Editing a nanobody against Migration and invasion enhancer 1

The target is Migration and invasion enhancer 1: MENEAGQVNQVRVDIEYCNVCNSKPQCLELSQLIQTRIPDAQVACKIGRRGSFEVQINDTLVHSKINSLAFPDYEAVVSNVIAARDGRPVTKVKEQPITECVVQ

The starting binder is a nanobody: ELQLVESGGGLVQAGGSLTVSCAASGRTSGIALMGWSRQAPGKERELVAGIHEDGRTKYADTVKGRFTISRDNAKNTLYLQMNSLKPEDTAMYYCAAFQALPDGTFYAYWGQGTQVTVSG

Predicted starting complex, target first:
């Protein structure tokens, strides 16, 4: 989606999450945090593969729950969105401690 | 299109209480998460509280125990009850809602804010 006002606000965050793992709340909470801190960022949550929580910033994968078996540290994701907004490189984010794919 | 309008801000003395409200109108179906953020002069906007459609809530540590978020799904209205107010709670308070688009993507909508000022 492009901004028709002539601004180039190209920080896009795409999050693939596991619906059967009940990870929609985690995606929405992360999205809320990003949008609060970086209001111009475009954030999308989409249902995807079992076990997923895959965060891409401008098409660069910065976290994979399929590979790491953990959710990302949310503040580290926010820091990467800020870096991307500022034209700096994004990096892989650190993980939260692993718990089972959750819960109720 | 979903529209959010905050109200209820004002001037209140430290130790006092205030409720701010956010009315959602237009296309109101599919709202999965609503929340409050705030921005004080010279500071970055910070998340204050969120509430999911199933009623689960989250709060910033700085407001936990003093603020209560609630939503009335029948009226499409979000509330923030603020008790034991401190001068550092002074900020513009913004309502946000995350709503599903037809393709399954969630998109954030923001209100224009309501000012809360806590004096002395």
């Amino acid at each position: 989606m492009e901004n028709e006002a002539g601004q180039v606000n190209q920080v896009r965050v795409d999050i693939e999450y596991c619906n059967v793992c009940n990870s929609k709340p985690q995606c929405l909470e992360l999205s809320q945090l990003i949008q609060t801190r970086i209001p111009d960022a475009q954030v999308a949550c989409k249902i995807g593969r079992r076990g997923s929580f895959e965060v891409q910033i401008n098409d660069t994968l910065v976290h994979s729950k399929i590979n790491s078996l953990a959710f990302p540290d949310y503040e580290a994701v926010v820091s990467n969105v800020i870096a991307a907004r500022d034209g700096r490189p994004v990096t892989k984010v650190k993980e939260q401690p692993i718990t089972e794919c959750v819960v109720q | 299109e979903l529209q959010l309008v905050e109200s209820g801000g004002g001037l209140v003395q430290a130790g006092g209480s205030l409720t701010v409200s956010c009315a959602a109108s237009g296309r109101t179906s599919g709202i999965a998460l609503m929340g409050w953020s705030r921005q004080a002069p010279g500071k970055e906007r910070e998340l204050v509280a969120g509430i999911h459609e199933d009623g689960r809530t989250k709060y910033a540590d700085t407001v936990k125990g003093r603020f209560t978020i609630s939503r009335d799904n029948a009226k499409n209205t979000l509330y923030l009850q603020m008790n034991s107010l401190k001068p550092e709670d002074t900020a513009m308070y913004y309502c946000a809602a995350f709503q599903a688009l037809p393709d399954g993507t969630f998109y954030a909508y923001w209100g224009q804010g309501t000012q809360v000022t806590v004096s002395g």

The site centres on a helical stretch of the target from Lys24 to Thr36, with a neighbouring strand that carries Ala44. The nanobody meets it with its three variable loops, CDR1, CDR2 and CDR3, and with framework residues that lie against target Gln32, Gln35 and Thr36. Residues are numbered sequentially along each chain, not by an antibody scheme. Every structure and outcome described here is a computed prediction, not a measurement. Each step makes one edit to the working design, meaning the best design so far.

The first step is F106E in CDR3, where the binder's Phe106 rests against target Lys24 and Leu28. The modelled interaction gets much weaker, and Phe106 stays. With glutamate there, the prediction cannot place the binder reliably, so there are no new contacts to read. A negative charge might seem a good partner for Lys24, but the ring probably matters as a nonpolar cover for Leu28 and the lysine's hydrocarbon stem.

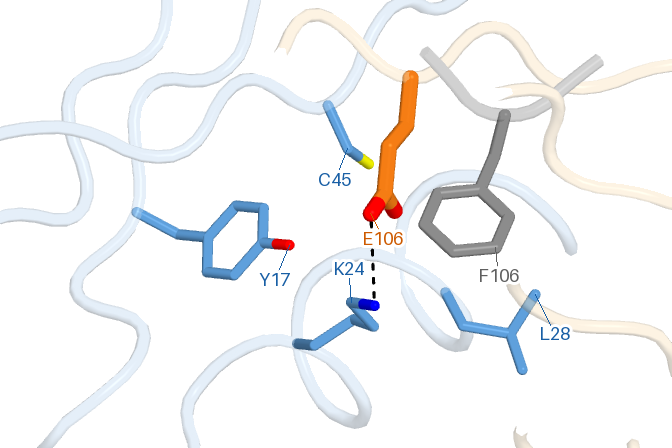
F106E is shown with the old side chain in gray, the new one in orange, and target Tyr17, Lys24, Leu28 and Cys45 in blue. In every panel, a dashed line is a polar contact in that particular model; the text follows the consensus of the predictions, so the two can differ.

Next comes L101G, which removes a CDR3 side chain that has no consistent contact with the target. The modelled interaction gets stronger, and the edit joins the working design. Gly101 makes no lasting contact either, but elsewhere the backbone of binder Ala49 gains a hydrogen bond to target Gln32, and binder Lys58 forms a salt bridge with target Glu29. The effect appears indirect: glycine may let the loop settle differently.

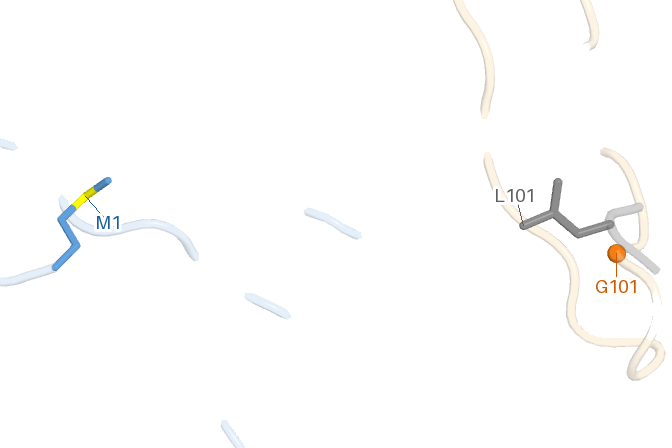
L101G is shown with target Met1.

A108G takes the methyl group off a CDR3 alanine that sits against target Gln35. The modelled interaction is about the same, so Ala108 remains. The glycine only grazes target Gln35 and Val43. Binder Phe98 picks up contact with Gln35, while the binder loses the Ala49 hydrogen bond and the packing of Lys58 against target Glu29. These changes may roughly cancel.

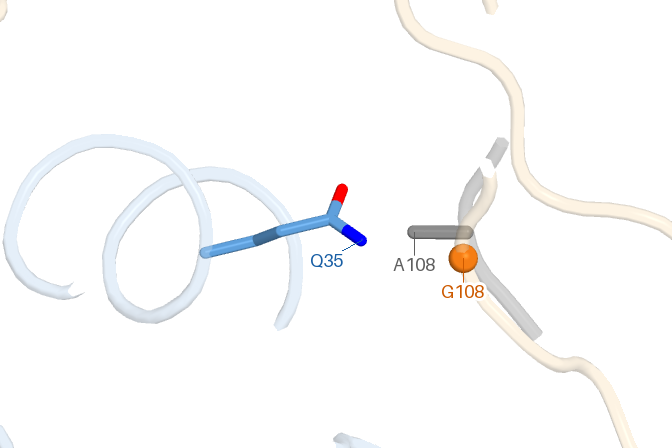
A108G is shown beside target Gln35.

F98P replaces a CDR3 ring that spans target Leu28, Ser31 and Gln32. The result is a far weaker modelled interaction, and the edit is dropped. Proline reaches only Leu28, and both the Ala49 hydrogen bond and the salt bridge from binder Glu53 to target Lys24 disappear. Proline probably covers too little of the helix, and its constrained backbone may also distort the base of the loop.

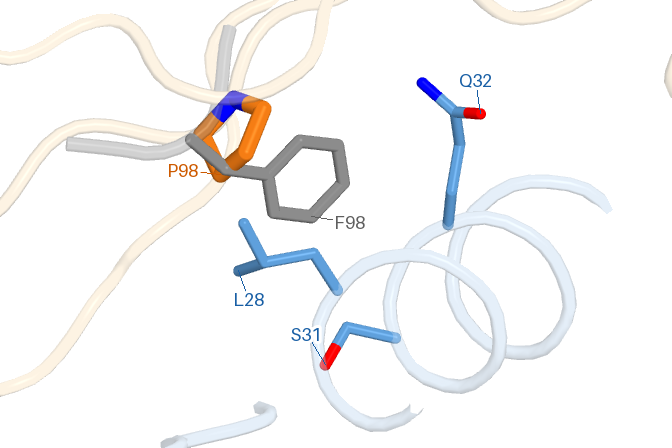
F98P is shown with target Leu28, Ser31 and Gln32.

G35Y puts a large ring at the end of CDR1, where binder Gly35 just brushes target Gln32. This weakens the modelled interaction greatly, and glycine is retained. Tyr35 does press against Gln32, but the binder loses hydrogen bonds from Ser37 to target Thr36 and from Ala49 to Gln32, along with the contact between its His52 and target Pro25. The ring seems to wedge the surfaces apart.

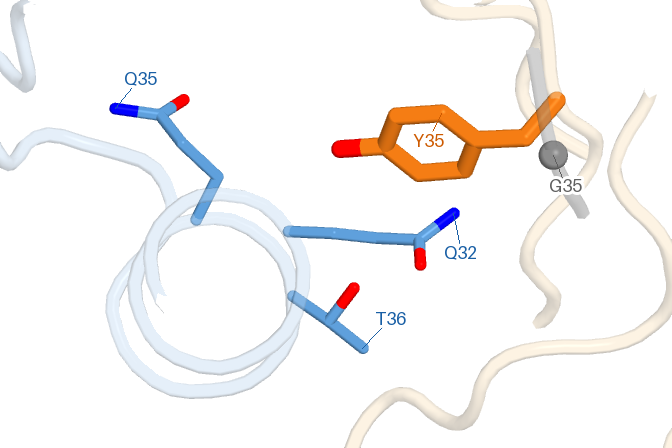
G35Y is shown with target Gln32, Gln35 and Thr36.

In CDR2, K58Y replaces the lysine that lies against target Glu29 and pairs with its charge. The modelled interaction strengthens, and the working design now carries L101G and K58Y. Tyr58 gives up the salt bridge but still rests on Glu29, and it hydrogen-bonds to target Gln32. In the binder's framework, the Trp36 backbone also bonds to Gln32 and Leu47 meets target Leu33, while the binder's own Leu33 loses contact with Gln32. A closer fit of the framework to the helix may outweigh an exposed charge pair.

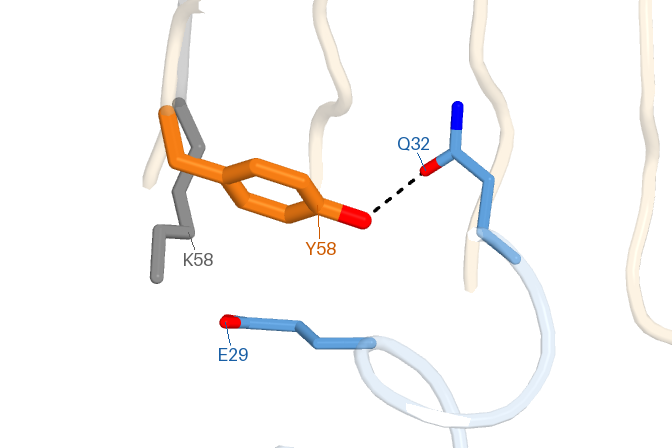
K58Y is shown with target Glu29 and Gln32.

G35A returns to the binder glycine that lightly touches target Gln32, this time adding only a methyl group. The modelled interaction hardly changes, and Gly35 stays. Ala35 and Tyr58 of the binder now pack against Gln32, and its Ser37 gains a hydrogen bond to the same residue. There appears to be room for a methyl group though not for a ring, but the added contacts bring no clear benefit.

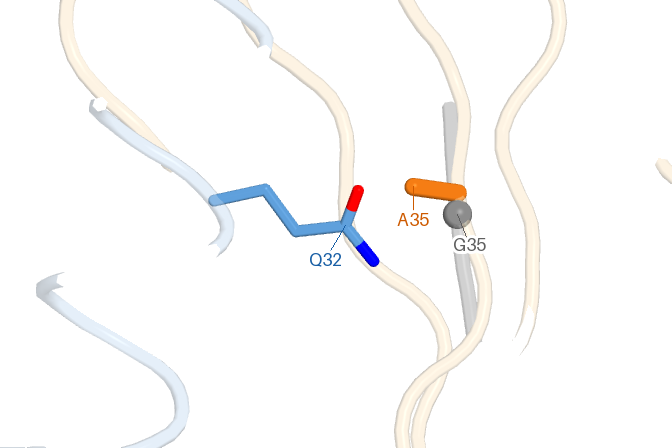
G35A is shown beside target Gln32.

A32V enlarges a CDR1 alanine that makes only glancing contact with target Leu28. The modelled interaction gets weaker, so the edit is not kept. Val32 reaches target Lys24 and Leu28, and binder Tyr58 and Phe106 gain packing on target Gln32 and Cys45, respectively. However, the working design's backbone hydrogen bond between Phe106 and Cys45 is lost, as are the contact of binder Tyr107 with target Ala44 and the hydrogen bond from binder Trp110 to target Gln35. The extra bulk plausibly nudges CDR3 out of line with the target strand.

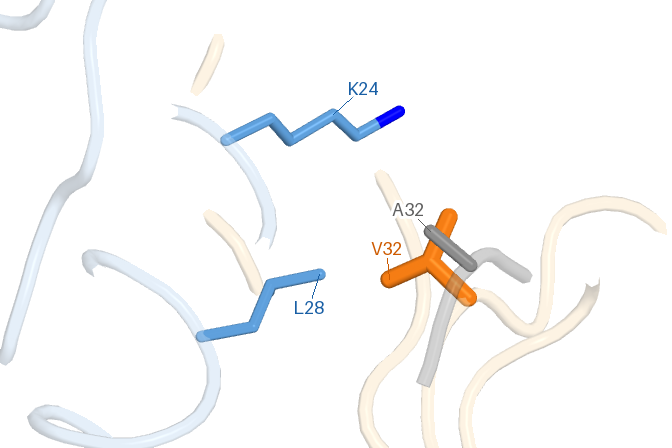
A32V is shown with target Lys24 and Leu28.

One position along, L33I changes the shape of the binder leucine that lies on target Leu28. The modelled interaction becomes much weaker, and leucine remains. Ile33 touches both Leu28 and target Gln32, and binder Tyr58 and Phe98 add packing. Yet the binder's backbone hydrogen bonds at Trp36 and Phe106 go, together with its Tyr107 contact. Isoleucine branches closer to the backbone, which may be enough to shift how the binder sits.

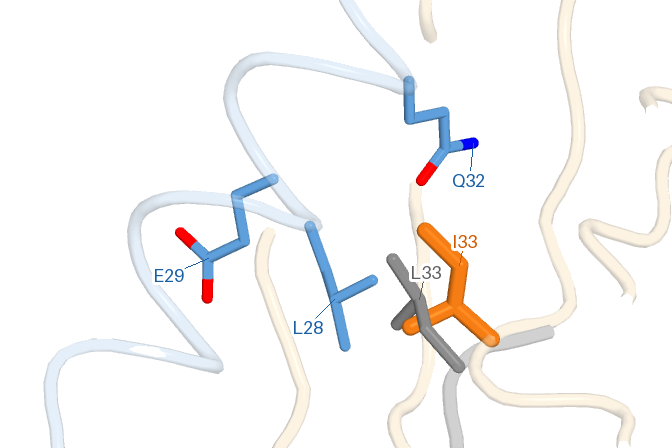
L33I is shown with target Leu28, Glu29 and Gln32.

T105Y alters the CDR3 threonine that rests on Ala44 in the target strand. A weaker modelled interaction follows, and Thr105 is kept. The tyrosine holds on to Ala44 and also reaches target Lys46, with no loss seen elsewhere. The contacts do not explain this result.

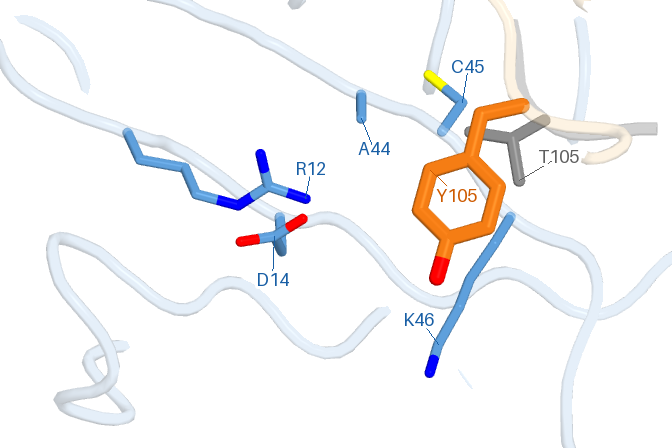
T105Y is shown with target Arg12, Asp14, Ala44, Cys45 and Lys46.

Y58L exchanges the binder tyrosine that lies on target Glu29 and hydrogen-bonds to Gln32. The modelled interaction holds about level, and the working design keeps Tyr58. Leucine still contacts Glu29, but the bonds to Gln32 from this position and from the binder's Trp36 backbone are gone. Those bonds therefore seem dispensable here, and the earlier gain over lysine may owe more to having a bulky, uncharged side chain in this spot.

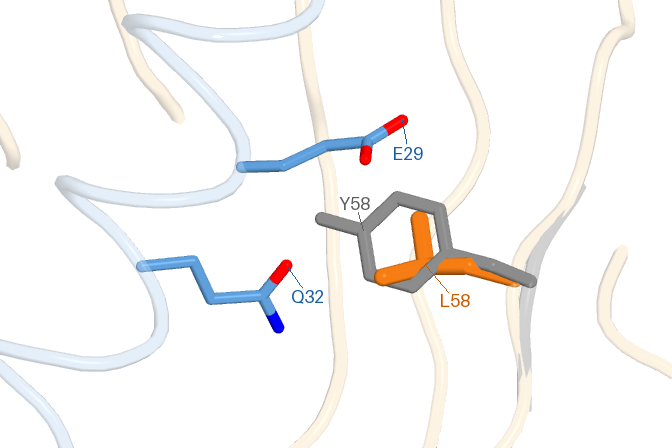
Y58L is shown with target Glu29 and Gln32.

A108Y places a ring on the CDR3 alanine, which in the current working design only skims target Gln35. The modelled interaction weakens, and the edit is set aside. Tyr108 lies against target Gln32 and Gln35, and binder Leu33 and Phe106 gain some packing. As with L33I, though, the binder loses its Trp36 and Phe106 backbone bonds and its Tyr107 contact. The ring probably makes room for itself by displacing its surroundings.

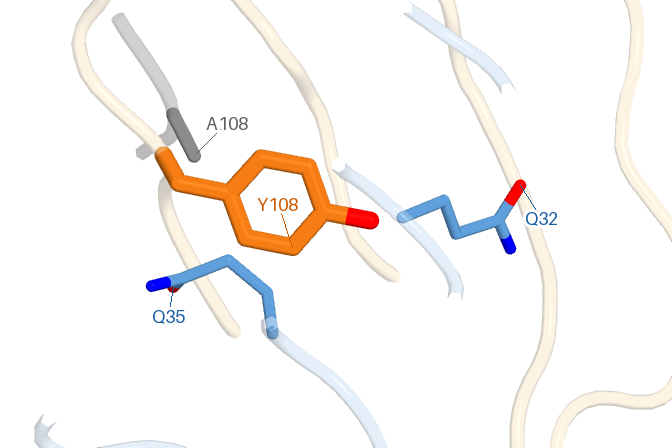
A108Y is shown with target Gln32 and Gln35.

The next step repeats A108G, trimming the same alanine at the edge of target Gln35, now with Tyr58 present in the binder. This time the modelled interaction gets stronger, and A108G joins L101G and K58Y in the working design. Gly108 still only skims Gln35, so the contacts offer no explanation. Glycine may ease the fit of the loop in the arrangement adopted after K58Y. An edit that is neutral in one background can help in another.

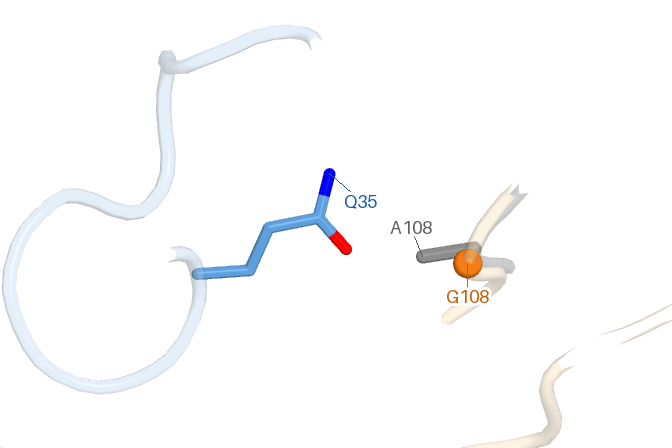
A108G is shown next to target Gln35.

G108D puts a charged side chain on that glycine, in place of its faint contact with target Gln35. The modelled interaction is far weaker, and Gly108 stays. Asp108 packs against Gln35 and hydrogen-bonds to it, while binder Trp110 loses its own bond to that residue. Trading one bond for another probably cannot repay the cost of partly burying a charge, and this position has already responded poorly to bulk.

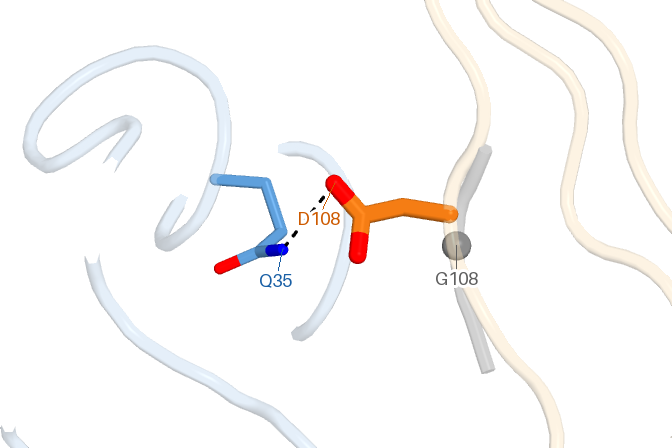
G108D is shown beside target Gln35.

E53K reverses the charge of the CDR2 glutamate that forms a salt bridge with target Lys24. The modelled interaction is essentially unchanged, and Glu53 is retained. Lys53 has no persistent contact with the target. The salt bridge evidently contributes little, perhaps because water competes for both charges and the new lysine can turn away.

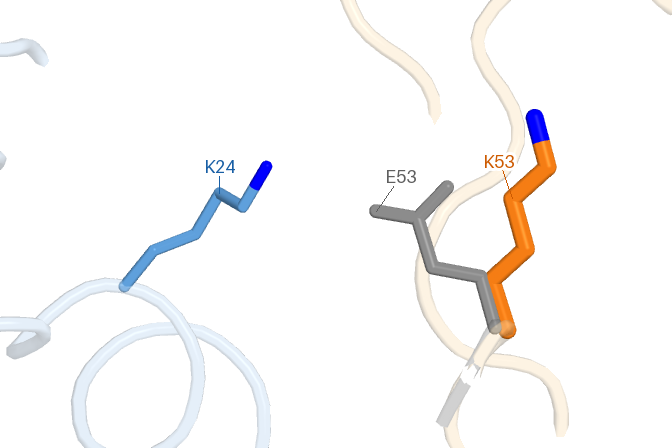
E53K is shown with target Lys24.

F98M substitutes a flexible nonpolar chain for the CDR3 ring, which now lies over target Ser31 and Gln32. The modelled interaction weakens sharply, so Phe98 remains. Met98 touches target Leu28 and Ser31 but leaves Gln32. Binder Leu33 gains contact with Gln32 and binder Arg45 with target Pro39, but the binder's Trp36 and Ala49 backbone bonds vanish, and its Leu47 parts from target Leu33. Taken with the proline result, this suggests that the broad, flat ring helps hold Gln32 against the framework.

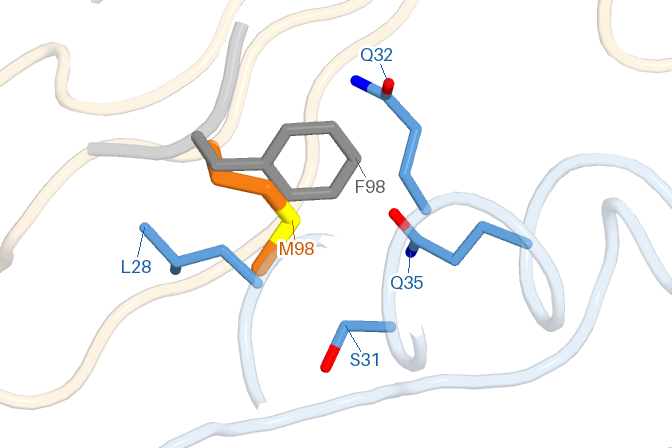
F98M is shown with target Leu28, Ser31, Gln32 and Gln35.

The best design overall carries L101G, K58Y and A108G. Its modelled interaction is much stronger than that of the starting nanobody, and its interface is predicted with confidence.

Its sequence is: ELQLVESGGGLVQAGGSLTVSCAASGRTSGIALMGWSRQAPGKERELVAGIHEDGRTYYADTVKGRFTISRDNAKNTLYLQMNSLKPEDTAMYYCAAFQAGPDGTFYGYWGQGTQVTVSG

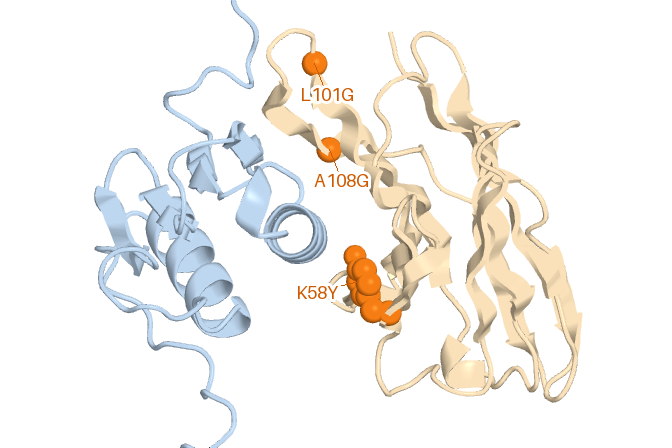
The whole final complex is shown with the target in pale blue, the binder in pale orange, and the side chains that differ from the start as orange spheres.

Against this target, the predictions favor a binder that fits closely around Gln32 on the helix while laying CDR3 along the adjacent strand. Binder Phe98, Leu47 and Tyr58 and the backbones of Trp36 and Ala49 surround Gln32. Binder Ser37, Arg45 and Trp110 cover the end of the helix at target Gln35 and Thr36, and binder His52 meets target Pro25 and Glu29. Binder Phe106 links the two parts of the site, covering target Lys24 and Leu28 with its ring and bonding to Cys45 through its backbone.

Among the binder side chains tried, the predictions prefer phenylalanine at 98 and 106, leucine at 33 and threonine at 105. Position 58 suits a bulky uncharged residue, with tyrosine and leucine about equal, while the charge at 53 matters little. Small residues are favored elsewhere: alanine at 32, glycine or alanine at 35, glycine at 101 and, once Tyr58 is present, glycine at 108. The things to avoid are large side chains at 35 and 108, added bulk at 32 and 105, and negative charge at 106 or 108. Extra local packing deserves particular suspicion when it costs backbone hydrogen bonds elsewhere in the modelled interface.